User: The target is a DUF2249 domain-containing protein from Pseudomonadota: MHTPGSDPAGHRAAPGGAGKRWTEADGIHIDVRGLPAPEPLVAILELVGSIRDATPVIAHLDRDPTMLYPELAELGWSAEPIDGAPGEVRLRLAPAS

The starting binder is a nanobody: QLQLVESGGGLVQPGGSLRLSCEASGFILSDFSSGWYRQAPGKQRELVAYIFPTGNAAYADSVKGRFTISRDNAKNTVYLQMNSLRPEDTAIYYCAKLGRSDSPPGYTYWGKGTPVTVSS

Structure prediction before any mutation:
């Protein structure tokens, strides 16, 4: 039925479909390529919003996510483009300060 | 505690309109991204529309131009205005809130859902 603590009005997270995630030395990677809009934005912001320390996020995307940047700024995070594979947009996301 | 309560679903003819409401309690809705998912029988749950703390909105391609998400911060409520409804919009619609720092990645709260049936 329910398992994590009390589940009063809400339910736990939707099953994975929010991209592929893994950790490397440079941060937590999230690959949202192939996901339909608006899932790439939601998945990235969900991950960023869950981080309590300064761990960077490395986002792998199909295109420049112009709507992401104001939302990141609202969370106090910034984005830096970095080199990715051909056809890939890759961003390093980190707390702005 | 935290609650999301959906309402406004029902039976409607193709081409009709419905307005779904989701009232939040136990937290300030505008501090979070929130929005709507739907699940039709035998299909995976899909993201329909989301509104971010900035007030910007994002939509699934299948609903762009027909659905509009909005938020009334004074009422702590998010709305989904659904126009030009089609039979393929038939689903249970769930209001959802993105998890925050006290949740694992991907953690989302949602309510019990409000059914929408689009049928002649």
């Amino acid at each position: 039925m329910h398992t994590p603590g009390s589940d009063p009005a809400g339910h736990r997270a939707a099953p994975g479909g929010a991209g592929k995630r893994w950790t490397e030395a440079d941060g937590i990677h999230i690959d949202v390529r192939g996901l339909p809009a608006p899932e790439p934005l939601v998945a990235i912001l969900e991950l960023v919003g869950s981080i309590r320390d300064a761990t960077p996020v490395i986002a792998h995307l199909d295109r420049d996510p112009t709507m992401l940047y104001p939302e990141l700024a609202e969370l106090g995070w910034s984005a830096e483009p970095i080199d990715g594979a051909p056809g890939e947009v890759r961003l390093r996301l980190a707390p702005a300060s | 505690q935290l609650q999301l309560v959906e309402s406004g679903g029902g039976l409607v003819q193709p081409g009709g309109s419905l307005r779904l409401s989701c009232e939040a309690s136990g937290f300030i809705l505008s501090d979070f991204s929130s929005g709507w998912y739907r699940q039709a029988p035998g299909k995976q749950r899909e993201l329909v529309a989301y509104i971010f703390p900035t007030g910007n909105a994002a939509y699934a391609d299948s609903v762009k131009g027909r659905f509009t998400i909005s938020r009334d911060n004074a009422k702590n409520t998010v709305y989904l205005q659904m126009n030009s409804l089609r039979p393929e919009d038939t689903a249970i619609y769930y209001c959802a809130k993105l998890g925050r720092s006290d949740s694992p990645p991907g953690y989302t709260y949602w309510g019990k859902g409000t059914p929408v049936t689009v049928s002649s």

Where do they meet?

Advisor: At a mostly helical site, where the target's hydrophobic Pro38, Leu41, Val42 and Leu45 lie beside its acidic Glu46, Glu71 and Glu74. The nanobody uses CDR2, CDR3 and some framework residues, numbered sequentially rather than by an antibody scheme. All structures and binding outcomes here are predictions, with no measurements behind them.

User: Binder Asn56 hydrogen-bonds to target Glu71, and binder Thr108 to target Glu46. What do N56G and T108D do?

Advisor: The design ranks lower, so the start remains the reference. No reliable pose emerges. Glycine cannot make a side-chain hydrogen bond, and aspartate may repel target Glu46.

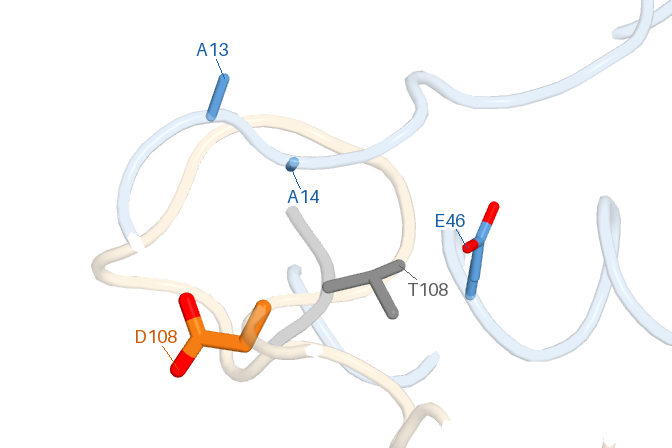
T108D near target Ala13, Ala14 and Glu46, with the old side chain gray, the new orange and target residues blue. Dashes in these pictures mark polar contacts in a single prediction; only those that persist from model to model count as bonds in the text.

User: And P53R? This CDR2 proline grazes target Glu71 and Glu74.

Advisor: It ranks higher and becomes the reference. In a shifted pose, the arginine packs against target Glu74 and forms a salt bridge with it, suggesting useful charge pairing.

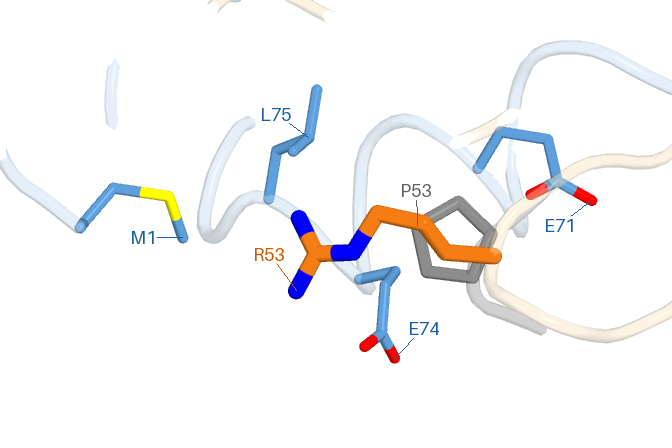
P53R beside target Glu71, Glu74 and Leu75.

User: What about L29I in CDR1 with S103D in CDR3? Neither original residue has a steady target contact.

Advisor: The pair is expected to help, and both carry forward. The pose moves, and the aspartate hydrogen-bonds to target His2 while the isoleucine finds no partner. That bond may contribute, but neither substitution is tested alone.

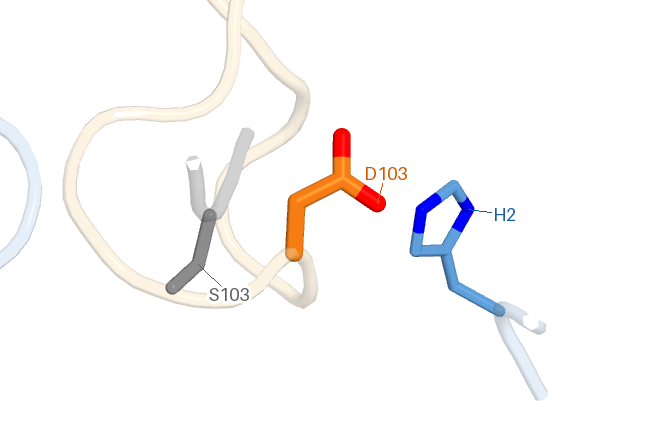
S103D near target His2, with the old binder overlaid on the new pose.

User: Binder Phe52 rests against target Leu41, Val42, Leu45 and Glu71, while binder Asp102 brushes target Arg52. How do F52S and D102P fare?

Advisor: They rank far lower, without a dependable pose. Serine probably leaves the hydrophobic patch uncovered, and proline may also distort CDR3.

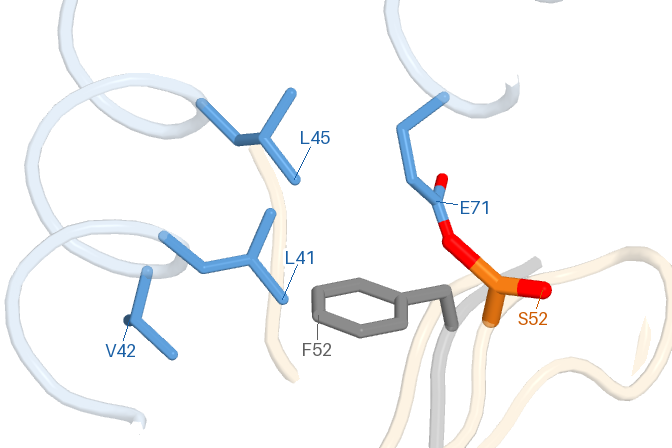
F52S with target Leu41, Val42, Leu45 and Glu71.

User: What of P105E and Y107L? In the reference, these CDR3 residues lie against target Ser50 and Pro4, respectively.

Advisor: This design ranks lower. CDR3 settles near target His11 and Arg12, and binder Tyr109 hydrogen-bonds to that histidine, but binder Arg53 stops packing against target Glu74. The new contacts may not repay the rearrangement.

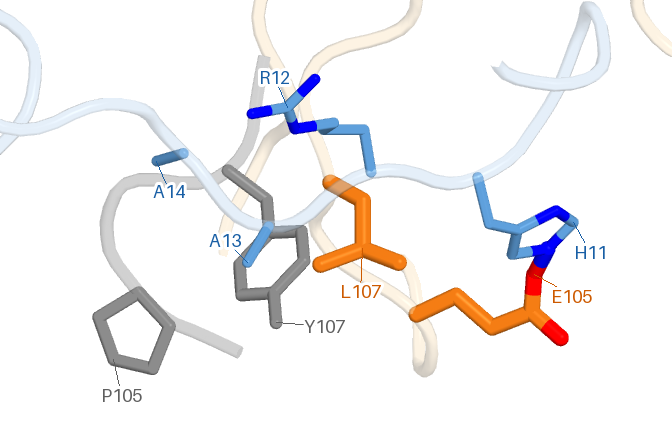
Y107L and P105E near target His11 and Arg12, with the old binder overlaid on the new pose.

User: Suppose S33D, L98R and Y107K come together. Binder Ser33 has no stable contact, the leucine meets target Glu46, and the tyrosine meets target Pro4.

Advisor: The combination ranks higher and is the new reference. The arginine forms a salt bridge with target Glu46, the lysine skims that glutamate, and the aspartate stays unengaged. Better charge matching plausibly outweighs packing lost at target Val42 and Glu74 as the pose shifts.

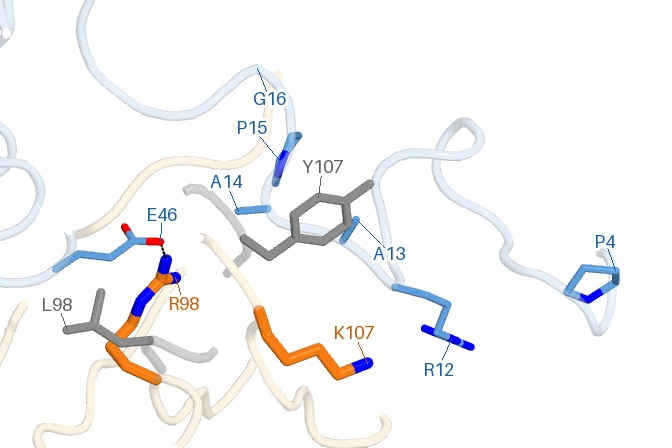
Y107K and L98R with target Pro4, Arg12 and Glu46.

User: With that lysine only skimming target Glu46, what does reverting it, K107Y, do?

Advisor: It is expected to hurt, so lysine stays. The tyrosine lies against target Arg12 in an altered pose. Positive charge near target Glu46 may be useful even without close contact.

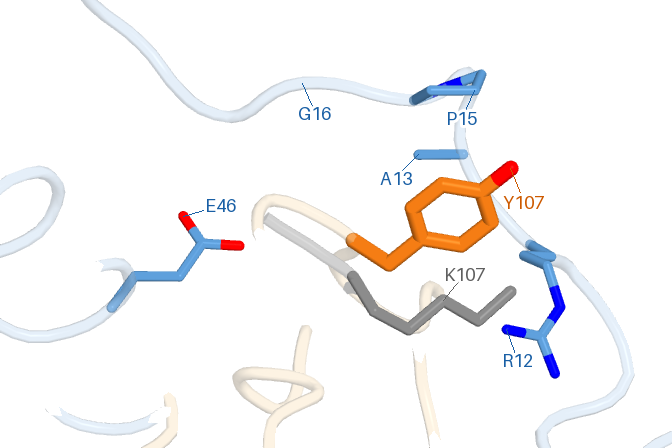
K107Y near target Arg12 and Glu46, with the old binder overlaid on the new pose.

User: And A58K with K107Q? The alanine nestles against target Pro38 and Met67, and the lysine borders target Glu46.

Advisor: Together they rank far lower, and the binder cannot be placed with confidence. A long, charged side chain probably fits that nonpolar spot poorly, while glutamine removes a charge near the glutamate.

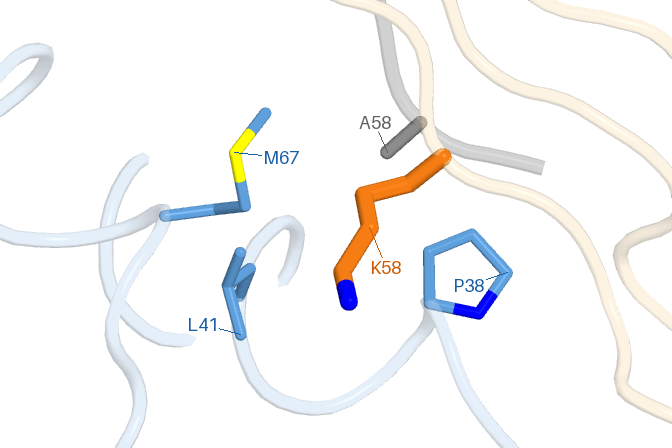
A58K with target Pro38, Leu41 and Met67.

User: How about F52K, N56F and R98T? The phenylalanine covers target Leu41 and Leu45, the asparagine bonds to target Glu71, and the arginine pairs with target Glu46.

Advisor: These are expected to hurt greatly. No trustworthy pose results, perhaps because hydrophobic packing, a hydrogen bond and a salt bridge are disrupted at once.

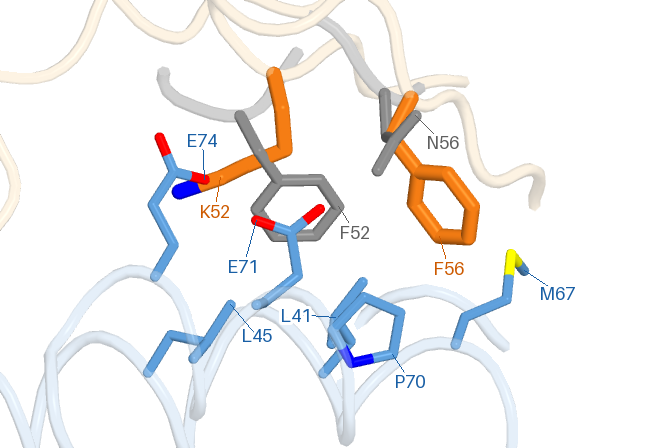
F52K and N56F with target Leu41, Leu45, Met67 and Glu71.

User: Binder Ile28, in CDR1, makes no lasting target contact. What happens with I28T?

Advisor: It ranks about the same, and the reference stands. Threonine makes none either, which probably explains the tolerance.

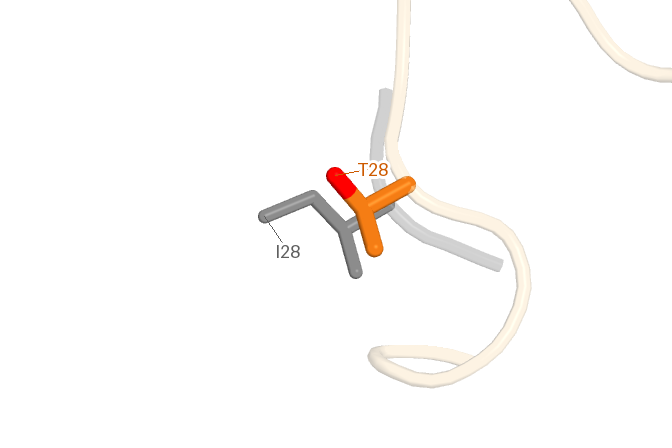
I28T, with no target residue close enough to draw.

User: And F32Y, at another CDR1 position without a steady contact?

Advisor: The ranking is essentially unchanged, so phenylalanine stays. The added hydroxyl apparently finds no target partner.

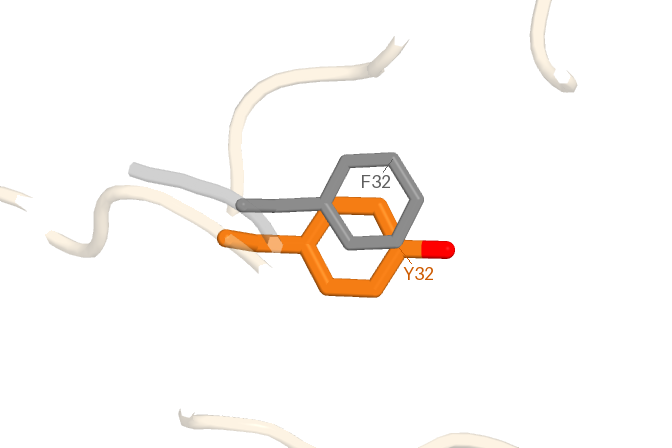
F32Y, with no target residue within drawing range.

User: Binder Arg53 now grazes target Leu75, and binder Arg98 pairs with target Glu46. What if both revert, through R53P and R98L?

Advisor: The design ranks much lower. The binder shifts, leaving proline without a stable contact and leucine only brushing target Val42 and Glu46. Losing positive charge against an acidic surface is the likely cause, though each arginine's share is unknown.

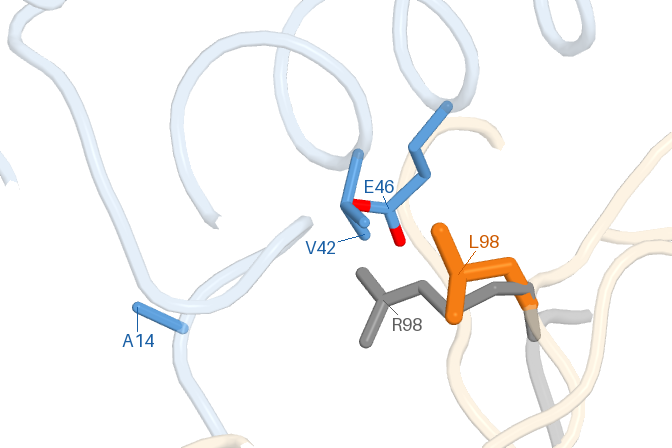
R98L with target Ala14, Val42 and Glu46.

User: What does N56G do alone, given the asparagine's hydrogen bond to target Glu71?

Advisor: It is expected to hurt badly. Glycine hardly reaches the glutamate, and binder Ala58 comes away from target Met67. The bond seems to help position CDR2, though glycine's flexibility could also matter.

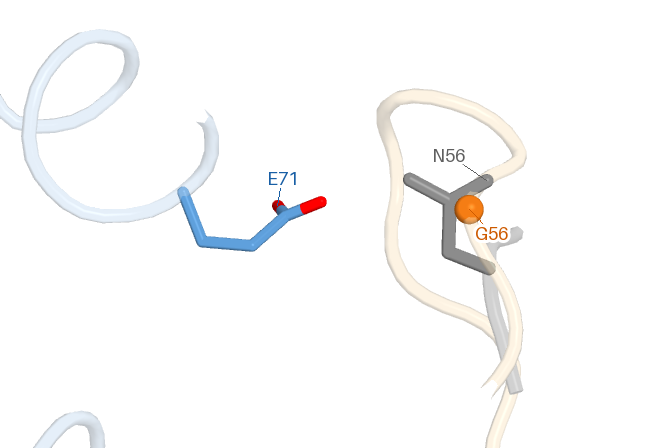
N56G beside target Glu71.

User: Binder Ala58 sits against target Pro38 and Met67, and binder Tyr59 lightly touches target Ala37 and Pro38. How do A58V and Y59I compare?

Advisor: They rank far below the reference. Valine adds target Leu41 to its contacts, isoleucine keeps the light touches, and binder Tyr37 reaches target Pro15 in a shifted pose. These contacts do not explain the drop.

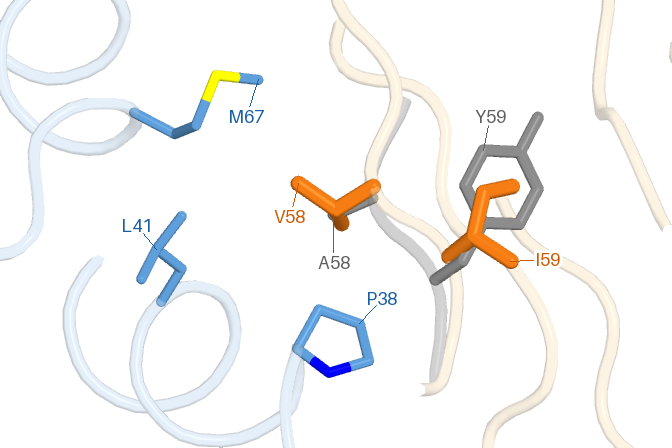
A58V and Y59I with target Pro38, Leu41 and Met67.

User: What about F52R, replacing the ring against target Leu41, Leu45 and Glu71?

Advisor: That ranks far lower and yields no reliable pose. Despite the nearby glutamate, this position appears to need a hydrophobic side chain over the leucines.

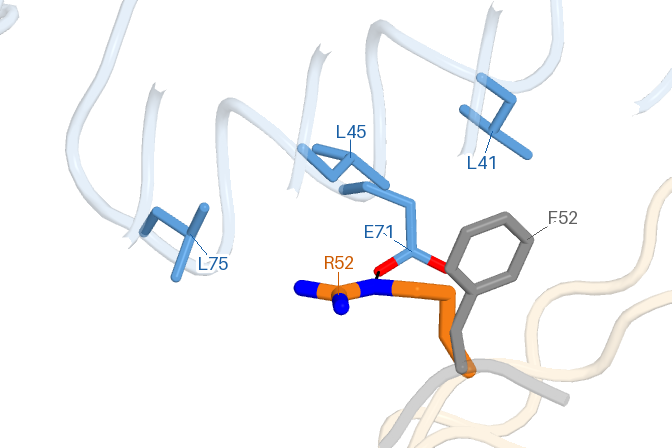
F52R with target Leu41, Leu45, Glu71 and Leu75.

User: Binder Tyr50 presses on target Val42, and binder Ser101 just reaches target Gly49. What follows from Y50L and S101D?

Advisor: The pair is expected to hurt substantially. Aspartate meets target Arg52, but leucine scarcely reaches target Val42, and binder Ala58 loses target Met67 as the pose moves. Poorer CDR2 packing may be responsible.

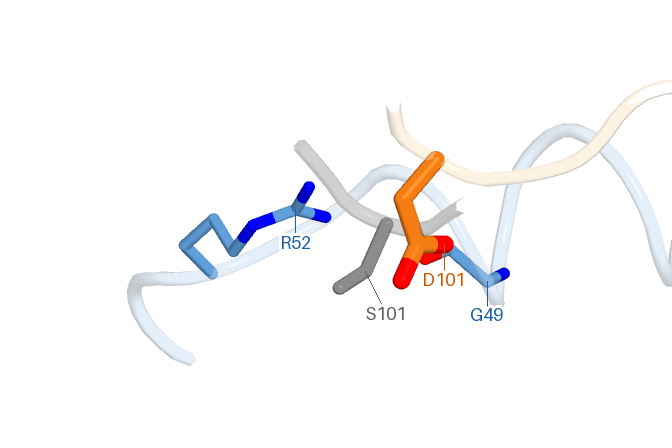
S101D with target Gly49 and Arg52.

User: And I28T with P105A? The isoleucine has no steady contact, while the proline brushes target Arg21 and Glu46.

Advisor: This design ranks higher and becomes the reference. The pose shifts, yet neither new residue steadily contacts the target. Since I28T alone is neutral, P105A probably makes the difference, perhaps by relaxing CDR3.

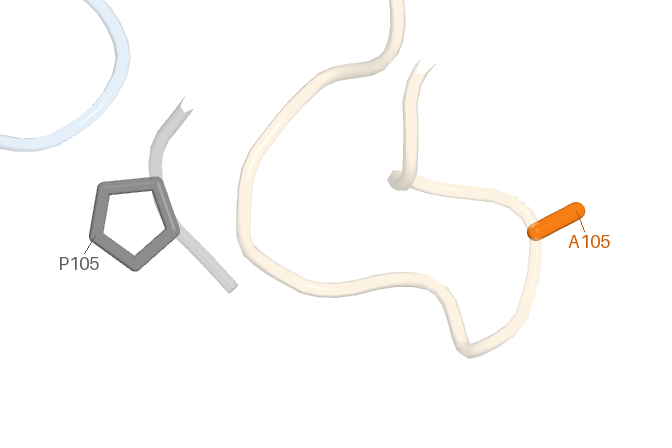
P105A, with the old binder overlaid on the new pose and no target residue close enough to draw.

User: Which design is best overall?

Advisor: That one, carrying I28T, L29I, S33D, P53R, L98R, S103D, P105A and Y107K. It ranks far higher than the start, with a moderately confident predicted interface. Its sequence is: QLQLVESGGGLVQPGGSLRLSCEASGFTISDFDSGWYRQAPGKQRELVAYIFRTGNAAYADSVKGRFTISRDNAKNTVYLQMNSLRPEDTAIYYCAKRGRSDDPAGKTYWGKGTPVTVSS

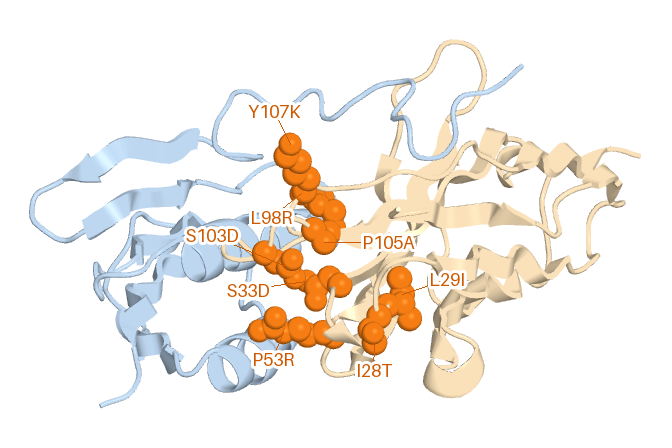
The final complex, with the target pale blue, the binder pale orange and side chains differing from the start as orange spheres.

User: What does this target want from a binder?

Advisor: The predictions favor a hydrophobic center flanked by partners for the target's glutamates. In the center, the binder's aromatic Phe52 covers target Leu41 and Leu45, and its Tyr50 covers target Val42. Its small Ala58 fits against target Pro38 and Met67, and its framework Leu47 against target Pro38 and Glu39.

Around them, the binder's polar Thr54 and Asn56 hydrogen-bond to target Glu71, and its Ser101 to the backbone of target Gly49. Binder Arg53 and Arg98 form salt bridges with target Glu74 and Glu46, respectively, and lysine is preferred over tyrosine at binder position 107.

The predictions disfavor putting charge in place of binder Phe52, trimming Asn56 to glycine, or removing both arginines. Enlarging binder Ala58 or shrinking Tyr50 also looks risky, though that evidence comes only from combined substitutions.